Mutating a nanobody against a Micromonospora NUDIX protein

The target is a NUDIX domain-containing protein from an unclassified Micromonospora, possibly one domain of it: MTRVRAAAGVLLRDQTGRVLLVHPVYKDVWEVPGATVEPDESPADACTREIREELGLSIPAGALLCVDWVPASPPWDGGLMFVFDGGVLTADQIAAMRLCPDELDGFQFVEPGRLDEVLIPDWLGGSP

The starting nanobody, numbered sequentially along its chain rather than by an antibody scheme: EVQLVESGGGLVQAGGSLRLSCAASGSISDVYLVGWYRQAPGKQRVVVASIFDNDGTDYSNSVKGRFTISRDNAKNTVYLQMNSLKPEDTAVYYCWLVGRSGDNYWGQGTQVTVSS

A model of the two together, with the target as the first chain:
Amino acid sequence: MTRVRAAAGVLLRDQTGRVLLVHPVYKDVWEVPGATVEPDESPADACTREIREELGLSIPAGALLCVDWVPASPPWDGGLMFVFDGGVLTADQIAAMRLCPDELDGFQFVEPGRLDEVLIPDWLGGSP
Amino acid sequence: EVQLVESGGGLVQAGGSLRLSCAASGSISDVYLVGWYRQAPGKQRVVVASIFDNDGTDYSNSVKGRFTISRDNAKNTVYLQMNSLKPEDTAVYYCWLVGRSGDNYWGQGTQVTVSS
Repeated sequence: MTRVRAAAGVLLRDQTGRVLLVHPVYKDVWEVPGATVEPDESPADACTREIREELGLSIPAGALLCVDWVPASPPWDGGLMFVFDGGVLTADQIAAMRLCPDELDGFQFVEPGRLDEVLIPDWLGGSP
Repeated sequence: EVQLVESGGGLVQAGGSLRLSCAASGSISDVYLVGWYRQAPGKQRVVVASIFDNDGTDYSNSVKGRFTISRDNAKNTVYLQMNSLKPEDTAVYYCWLVGRSGDNYWGQGTQVTVSS
């Protein structure tokens, strides 16, 4: 039986329509909030868990927006990335947001048209 | 580190106006958003107005059309112009900002009391 790694990510926007990206403390990349799916956990549950763990927010995973194959890049074995809609963050939710300091050192909201300038390619499945 | 000091609160008759100011000890041009929230006695905090780093604004439904948020980056100051004040606007108003590192800062608050 072949096993495939799964990850879940979330698209969160601010009230100006920009997309939330986070910056991990030990690599120089900007990415959507996301986590590897754990055993006995659905991708939607992983999404909700990650929002709570990394951002300190209780936001349920919304609609599934896309699934993309993320190629192997050691130590990552390759796998499926499930991207969910997280909706629009209110100012109260942004005020309550607590980045996990062991994992993240910053965030930014990026215009959708500028995502290619900031993200490492491929895992949003973006093609102009 | 940023420290915030609010001013401009006070007692005003219903229908009147006040302008709140929030002076920041550091630059506000490099932060993600600056805003105002209020807390009435026995109530939870409510964000009433926000201005984002792209100059977009957002207002709660209870103040939309009556309150206007603005900022002056050269003076590191944020303003809240409050018009057509109502008794239900009575609260302590706090200036608040969110930095790009996820840090939140807020001031000591300024009391606004609207008498009927």

Nothing here was tested at the bench: all structures and effects on binding are model predictions.

1. What does N104->H in the binder's CDR3 do to the starting design? The mutant outperforms it in silico and becomes the baseline. N104 hydrogen-bonds to the backbone of target A95. H104 instead lies against A95 and R98 and hydrogen-bonds to R98 and the M97 backbone. Histidine's flat, polar ring probably suits a loop that offers both packing surface and hydrogen-bond partners.

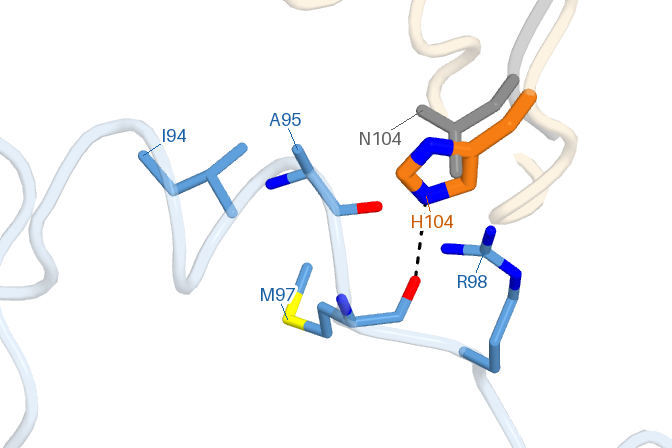
N104->H near target A95, M97 and R98, with the old side chain gray, the new one orange and target residues blue. Dashes in these pictures mark polar contacts in a single prediction; the discussion ignores those that don't recur across predictions.

2. How does G102->K, also in CDR3, fare? It is predicted to diminish binding greatly and is dropped. The glycine only grazes target L99 and F107. Lysine rests against L99, but binder H104 loses its hold on target R98, suggesting that the added side chain disturbs the loop's fit.

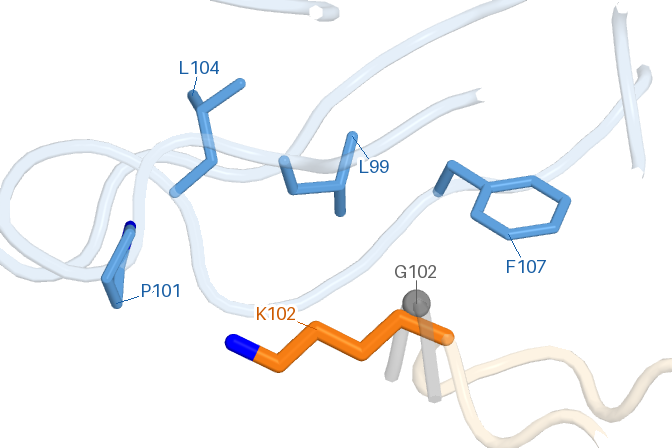
G102->K with target L99, P101, L104 and F107.

3. What follows from F52->V in CDR2? The modelled interface deteriorates sharply, so F52 stays. Its ring covers target D14, Q15 and T16, a stretch that valine may be too short to span. The mutant cannot be placed reliably on the target, so its contacts are unknown.

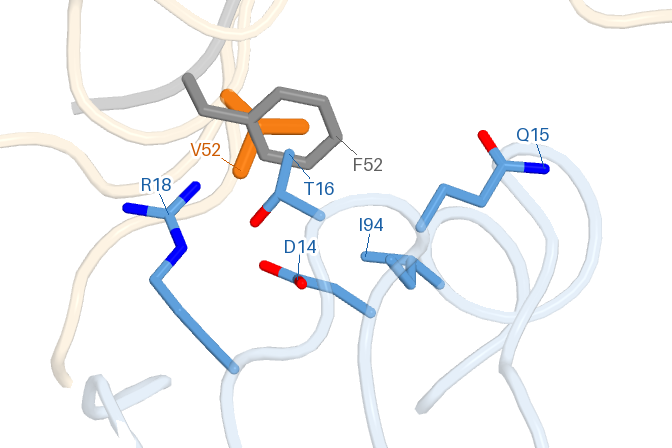
F52->V with target D14, Q15, T16, R18 and I94.

4. What is the effect of G102->I? This mutant is predicted to bind far more weakly and is set aside. Isoleucine reaches target M97, L99 and F107, much more than glycine does. However, the backbone hydrogen bond between binder R100 and target F107 disappears, as does binder H104's packing on target R98. The new hydrophobic contact seems to come at its neighbours' expense.

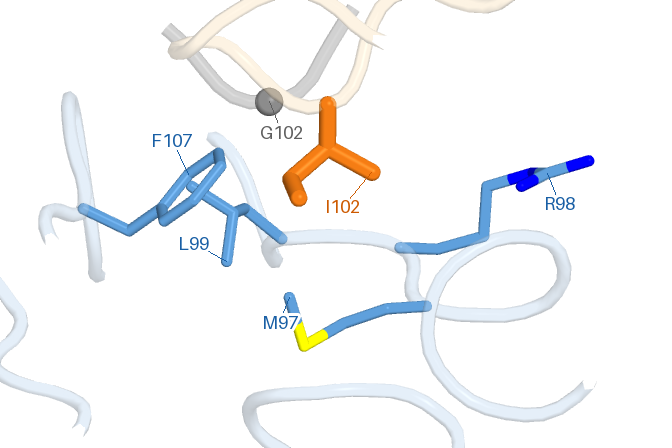
G102->I with target M97, R98, L99 and F107.

5. What happens when CDR3 receives V98->L/R100->G? The pair is predicted to boost binding, and both mutations enter the baseline. Leucine leans on target F107 as valine did, and glycine keeps arginine's backbone hydrogen bond to F107, which needs no side chain. Leucine may fit the ring better, or glycine may relax the loop, but the unchanged contacts explain nothing and neither mutation can be credited alone.

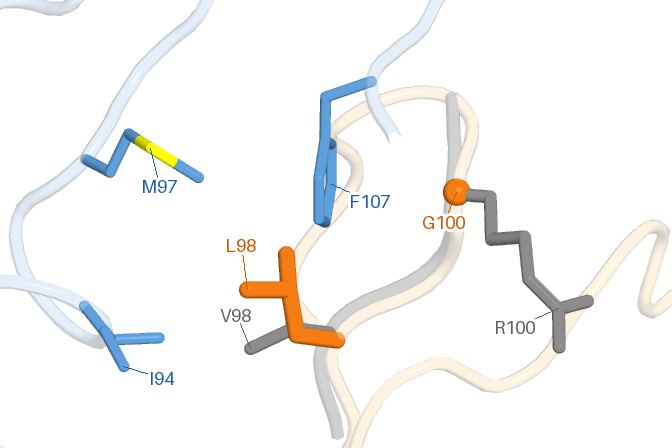
V98->L/R100->G with target I94, M97 and F107.

6. How does Y32->I in CDR1 compare with the baseline? It underperforms in silico, and Y32 is kept. Tyrosine sits against target D14, F107 and F109 and hydrogen-bonds to D14. Isoleucine retains the two phenylalanines but loses D14, while binder F52 and N54 slip off target T16. The site appears to favor a ring with a polar tip over a purely hydrophobic group.

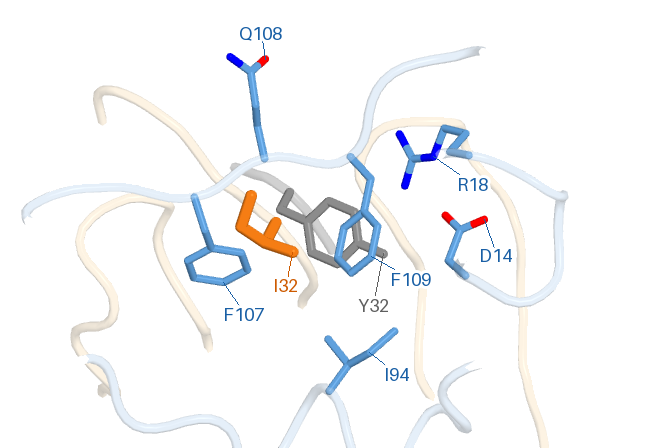
Y32->I with target D14, R18, I94, F107 and F109.

7. Does D55->G in CDR2 matter? Predicted binding is essentially unchanged, and the baseline stands. Neither aspartate nor glycine makes lasting contact with the target, which probably explains the tolerance. Binder F52 gains contact with target Q15, to no evident benefit.

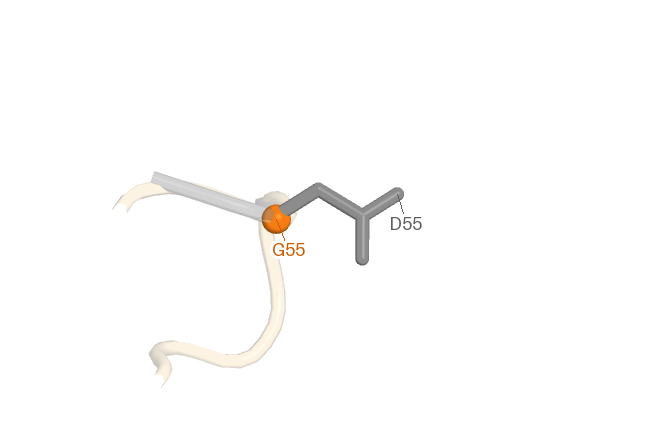
D55->G, with no target residue near enough to be drawn.

8. What comes of L33->I in CDR1? The modelled interface improves, and the mutation is carried forward. Leucine has no stable target contact, and isoleucine merely brushes target I94. Elsewhere, binder Y37 gains a hydrogen bond to target D92, and binder D58 gains one to target Q15. The benefit may be indirect, with branching closer to the backbone adjusting how the nanobody sits.

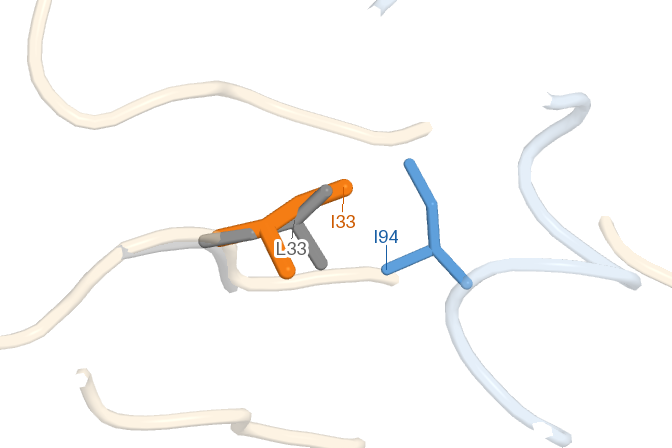
L33->I with target I94.

9. What does H104->F do in CDR3? It is expected to hurt badly and is not kept. Histidine hydrogen-bonds to target R98 and the M97 backbone, whereas phenylalanine's ring lacks the nitrogens for such bonds. No dependable pose emerges for the mutant, but the result suggests that a ring alone is not enough here.

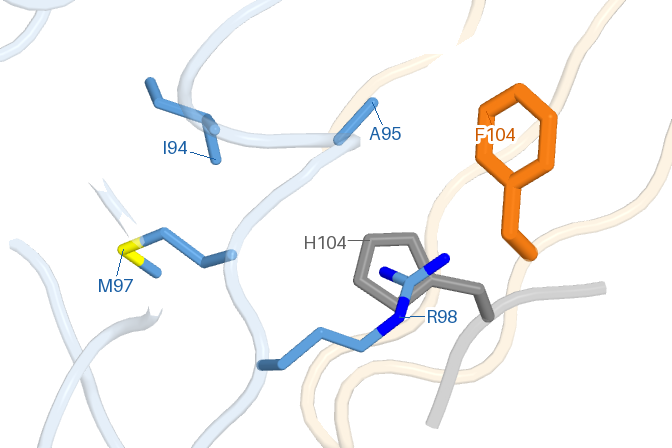
H104->F with target I94, A95, M97 and R98.

10. How does N54->D in CDR2 turn out? The mutant is predicted to bind more weakly, so N54 remains. Both residues lie against target T16 and R18, but aspartate trades the hydrogen bond to T16 for a salt bridge with R18. Binder D53 already pairs with that arginine, so another negative charge may be worth less than the amide, which can donate a hydrogen bond.

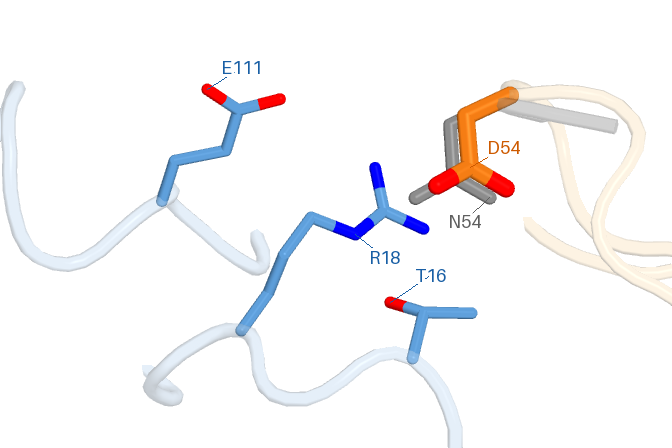
N54->D with target T16, R18 and E111.

11. What about G102->M in CDR3? The mutant underperforms by a wide margin in silico and is discarded. Where glycine hardly meets the target, methionine presses on M97, L99 and F107, and binder G100 loses its backbone hydrogen bond to F107. Even a flexible, unbranched side chain seems to crowd this loop.

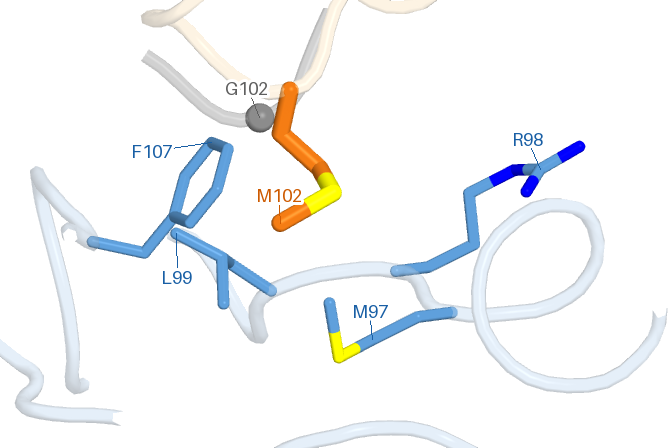
G102->M with target M97, R98, L99 and F107.

12. What results from L98->A in CDR3? Predicted binding is greatly diminished, and L98 is retained. Leucine rests on target F107, while alanine makes no persistent target contact. Binder H104 also lets go of target R98. Hydrophobic bulk at binder position 98 probably both covers F107 and steadies the rest of CDR3.

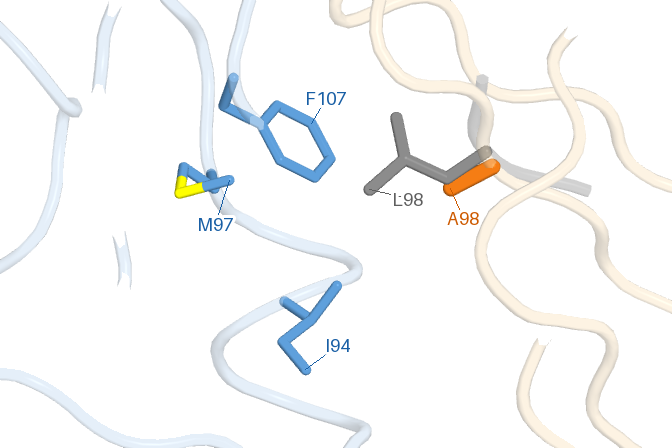
L98->A with target I94, M97 and F107.

13. Does S101->N in CDR3 change anything? The mutant performs about the same in silico and is not adopted. Serine and asparagine both skim target L99, D105 and G106, so exchanging these small polar groups apparently gains and loses little.

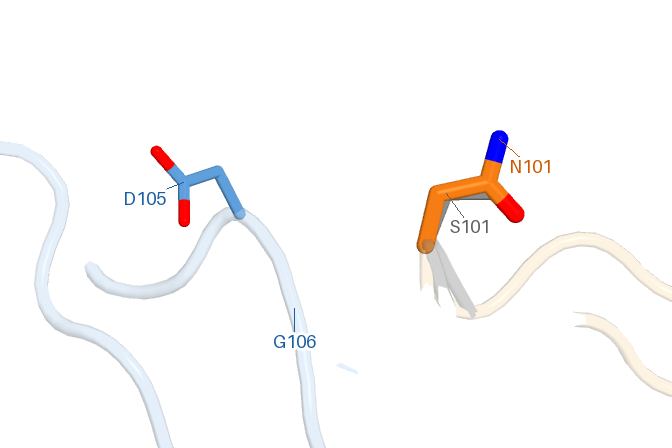
S101->N with target D105 and G106.

14. What does the charge reversal D58->K do in CDR2? It is expected to make little difference, and the baseline keeps D58. Aspartate touches and hydrogen-bonds to target Q15, while lysine only touches it. That bond seems dispensable, and an uncharged glutamine has little reason to prefer either charge.

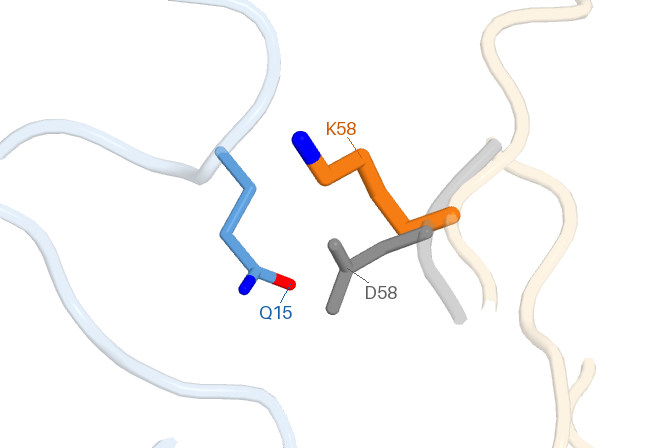
D58->K with target Q15.

15. How does the binder respond to G102->L? The modelled interface deteriorates severely, so G102 stays. Leucine turns glycine's glancing contact into packing on target M97, L99 and F107. Meanwhile binder H104 loses its bond to the target M97 backbone, and binder V47 and W96 part from target A91 and I94, respectively. Lysine, isoleucine, methionine and leucine all fare poorly here, suggesting that the loop needs glycine's small size or backbone freedom.

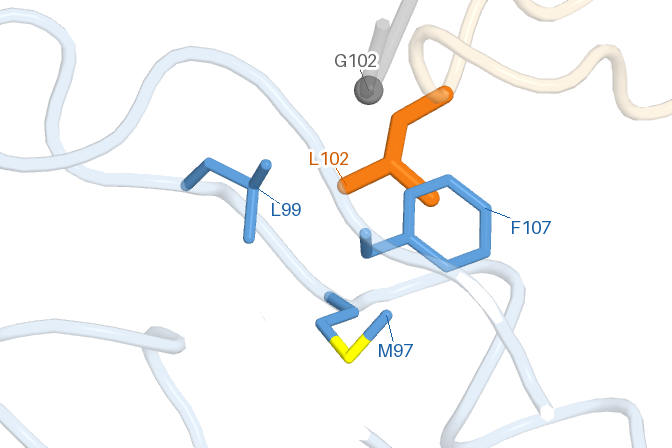
G102->L with target M97, L99 and F107.

16. What is the outcome of G100->E/S101->P in CDR3? Together they are expected to hurt a great deal, and neither is kept. In the baseline, G100 bonds to the backbone of target F107, and S101 lightly touches target L99, D105 and G106. The mutant's pose is too uncertain to read. Proline might distort the loop, or glutamate might be repelled by D105, but their effects cannot be separated.

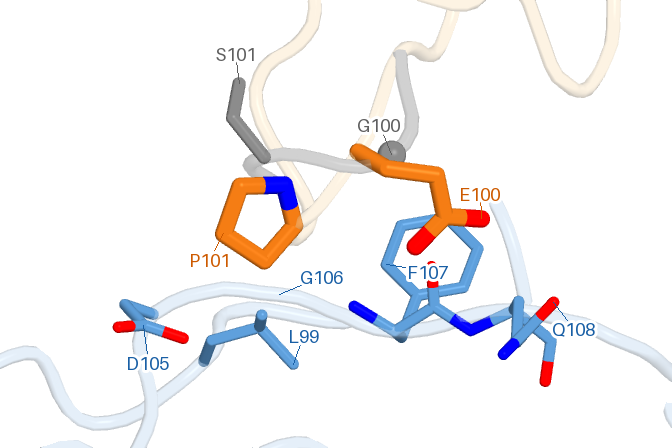
G100->E/S101->P, laid onto the baseline's pose, with target L99, D105, G106, F107 and Q108.

17. Where does G100->V/H104->G leave the design? It is predicted to bind much more weakly, and the baseline is unchanged. Valine preserves the backbone hydrogen bond to target F107, but glycine gives up histidine's contacts with target A95, M97 and R98. That loss is the likelier cause, although valine is not tested alone and may contribute.

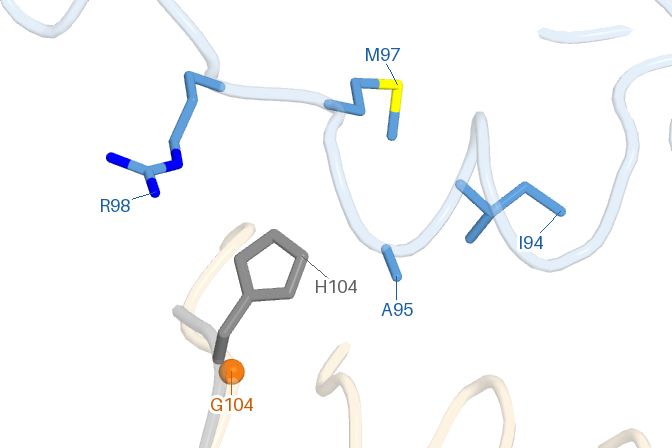
H104->G in the double mutant, with target I94, A95, M97 and R98.

The best design overall carries L33->I/V98->L/R100->G/N104->H and far outperforms the start in silico, with a confidently modelled interface: EVQLVESGGGLVQAGGSLRLSCAASGSISDVYIVGWYRQAPGKQRVVVASIFDNDGTDYSNSVKGRFTISRDNAKNTVYLQMNSLKPEDTAVYYCWLLGGSGDHYWGQGTQVTVSS

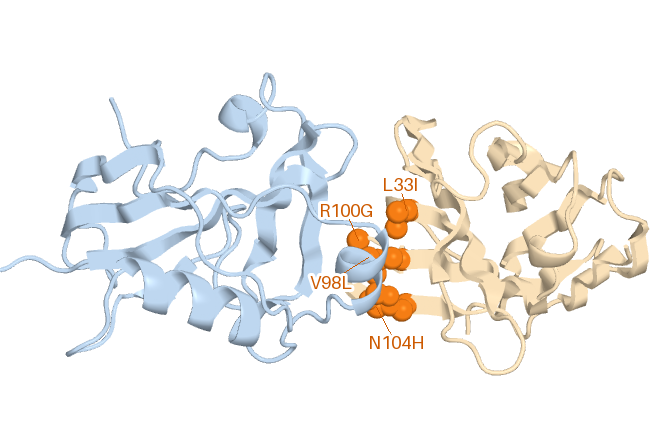
The final complex, with the target pale blue, the binder pale orange and side chains that differ from the start as orange spheres.

For this target, the predictions favor a CDR3 that meets F107 with both a backbone hydrogen bond from binder position 100 and a hydrophobic side chain, such as leucine, at 98. At binder position 104 they favor histidine, whose polar ring engages target A95, M97 and R98. Binder position 102 is best left as glycine.

Beyond CDR3, they favor tyrosine at binder position 32 to link target D14 with F107 and F109, isoleucine at 33, a large ring at 52 over target D14 to T16, and a neutral amide at 54 for target T16. Binder D53 pairs with target R18, while binder Y37, V47 and W96 meet the target's A91 to A95 helix, though none of these binder residues is tested by mutation. Binder positions 55, 58 and 101 tolerate the changes tried.

The predictions argue against bulk at binder position 102, shrinking 52 or 98, losing the hydrogen-bonding groups at 32 or 104, and placing an acid at 54. Extra contact is not expected to help when it disrupts the contacts around it.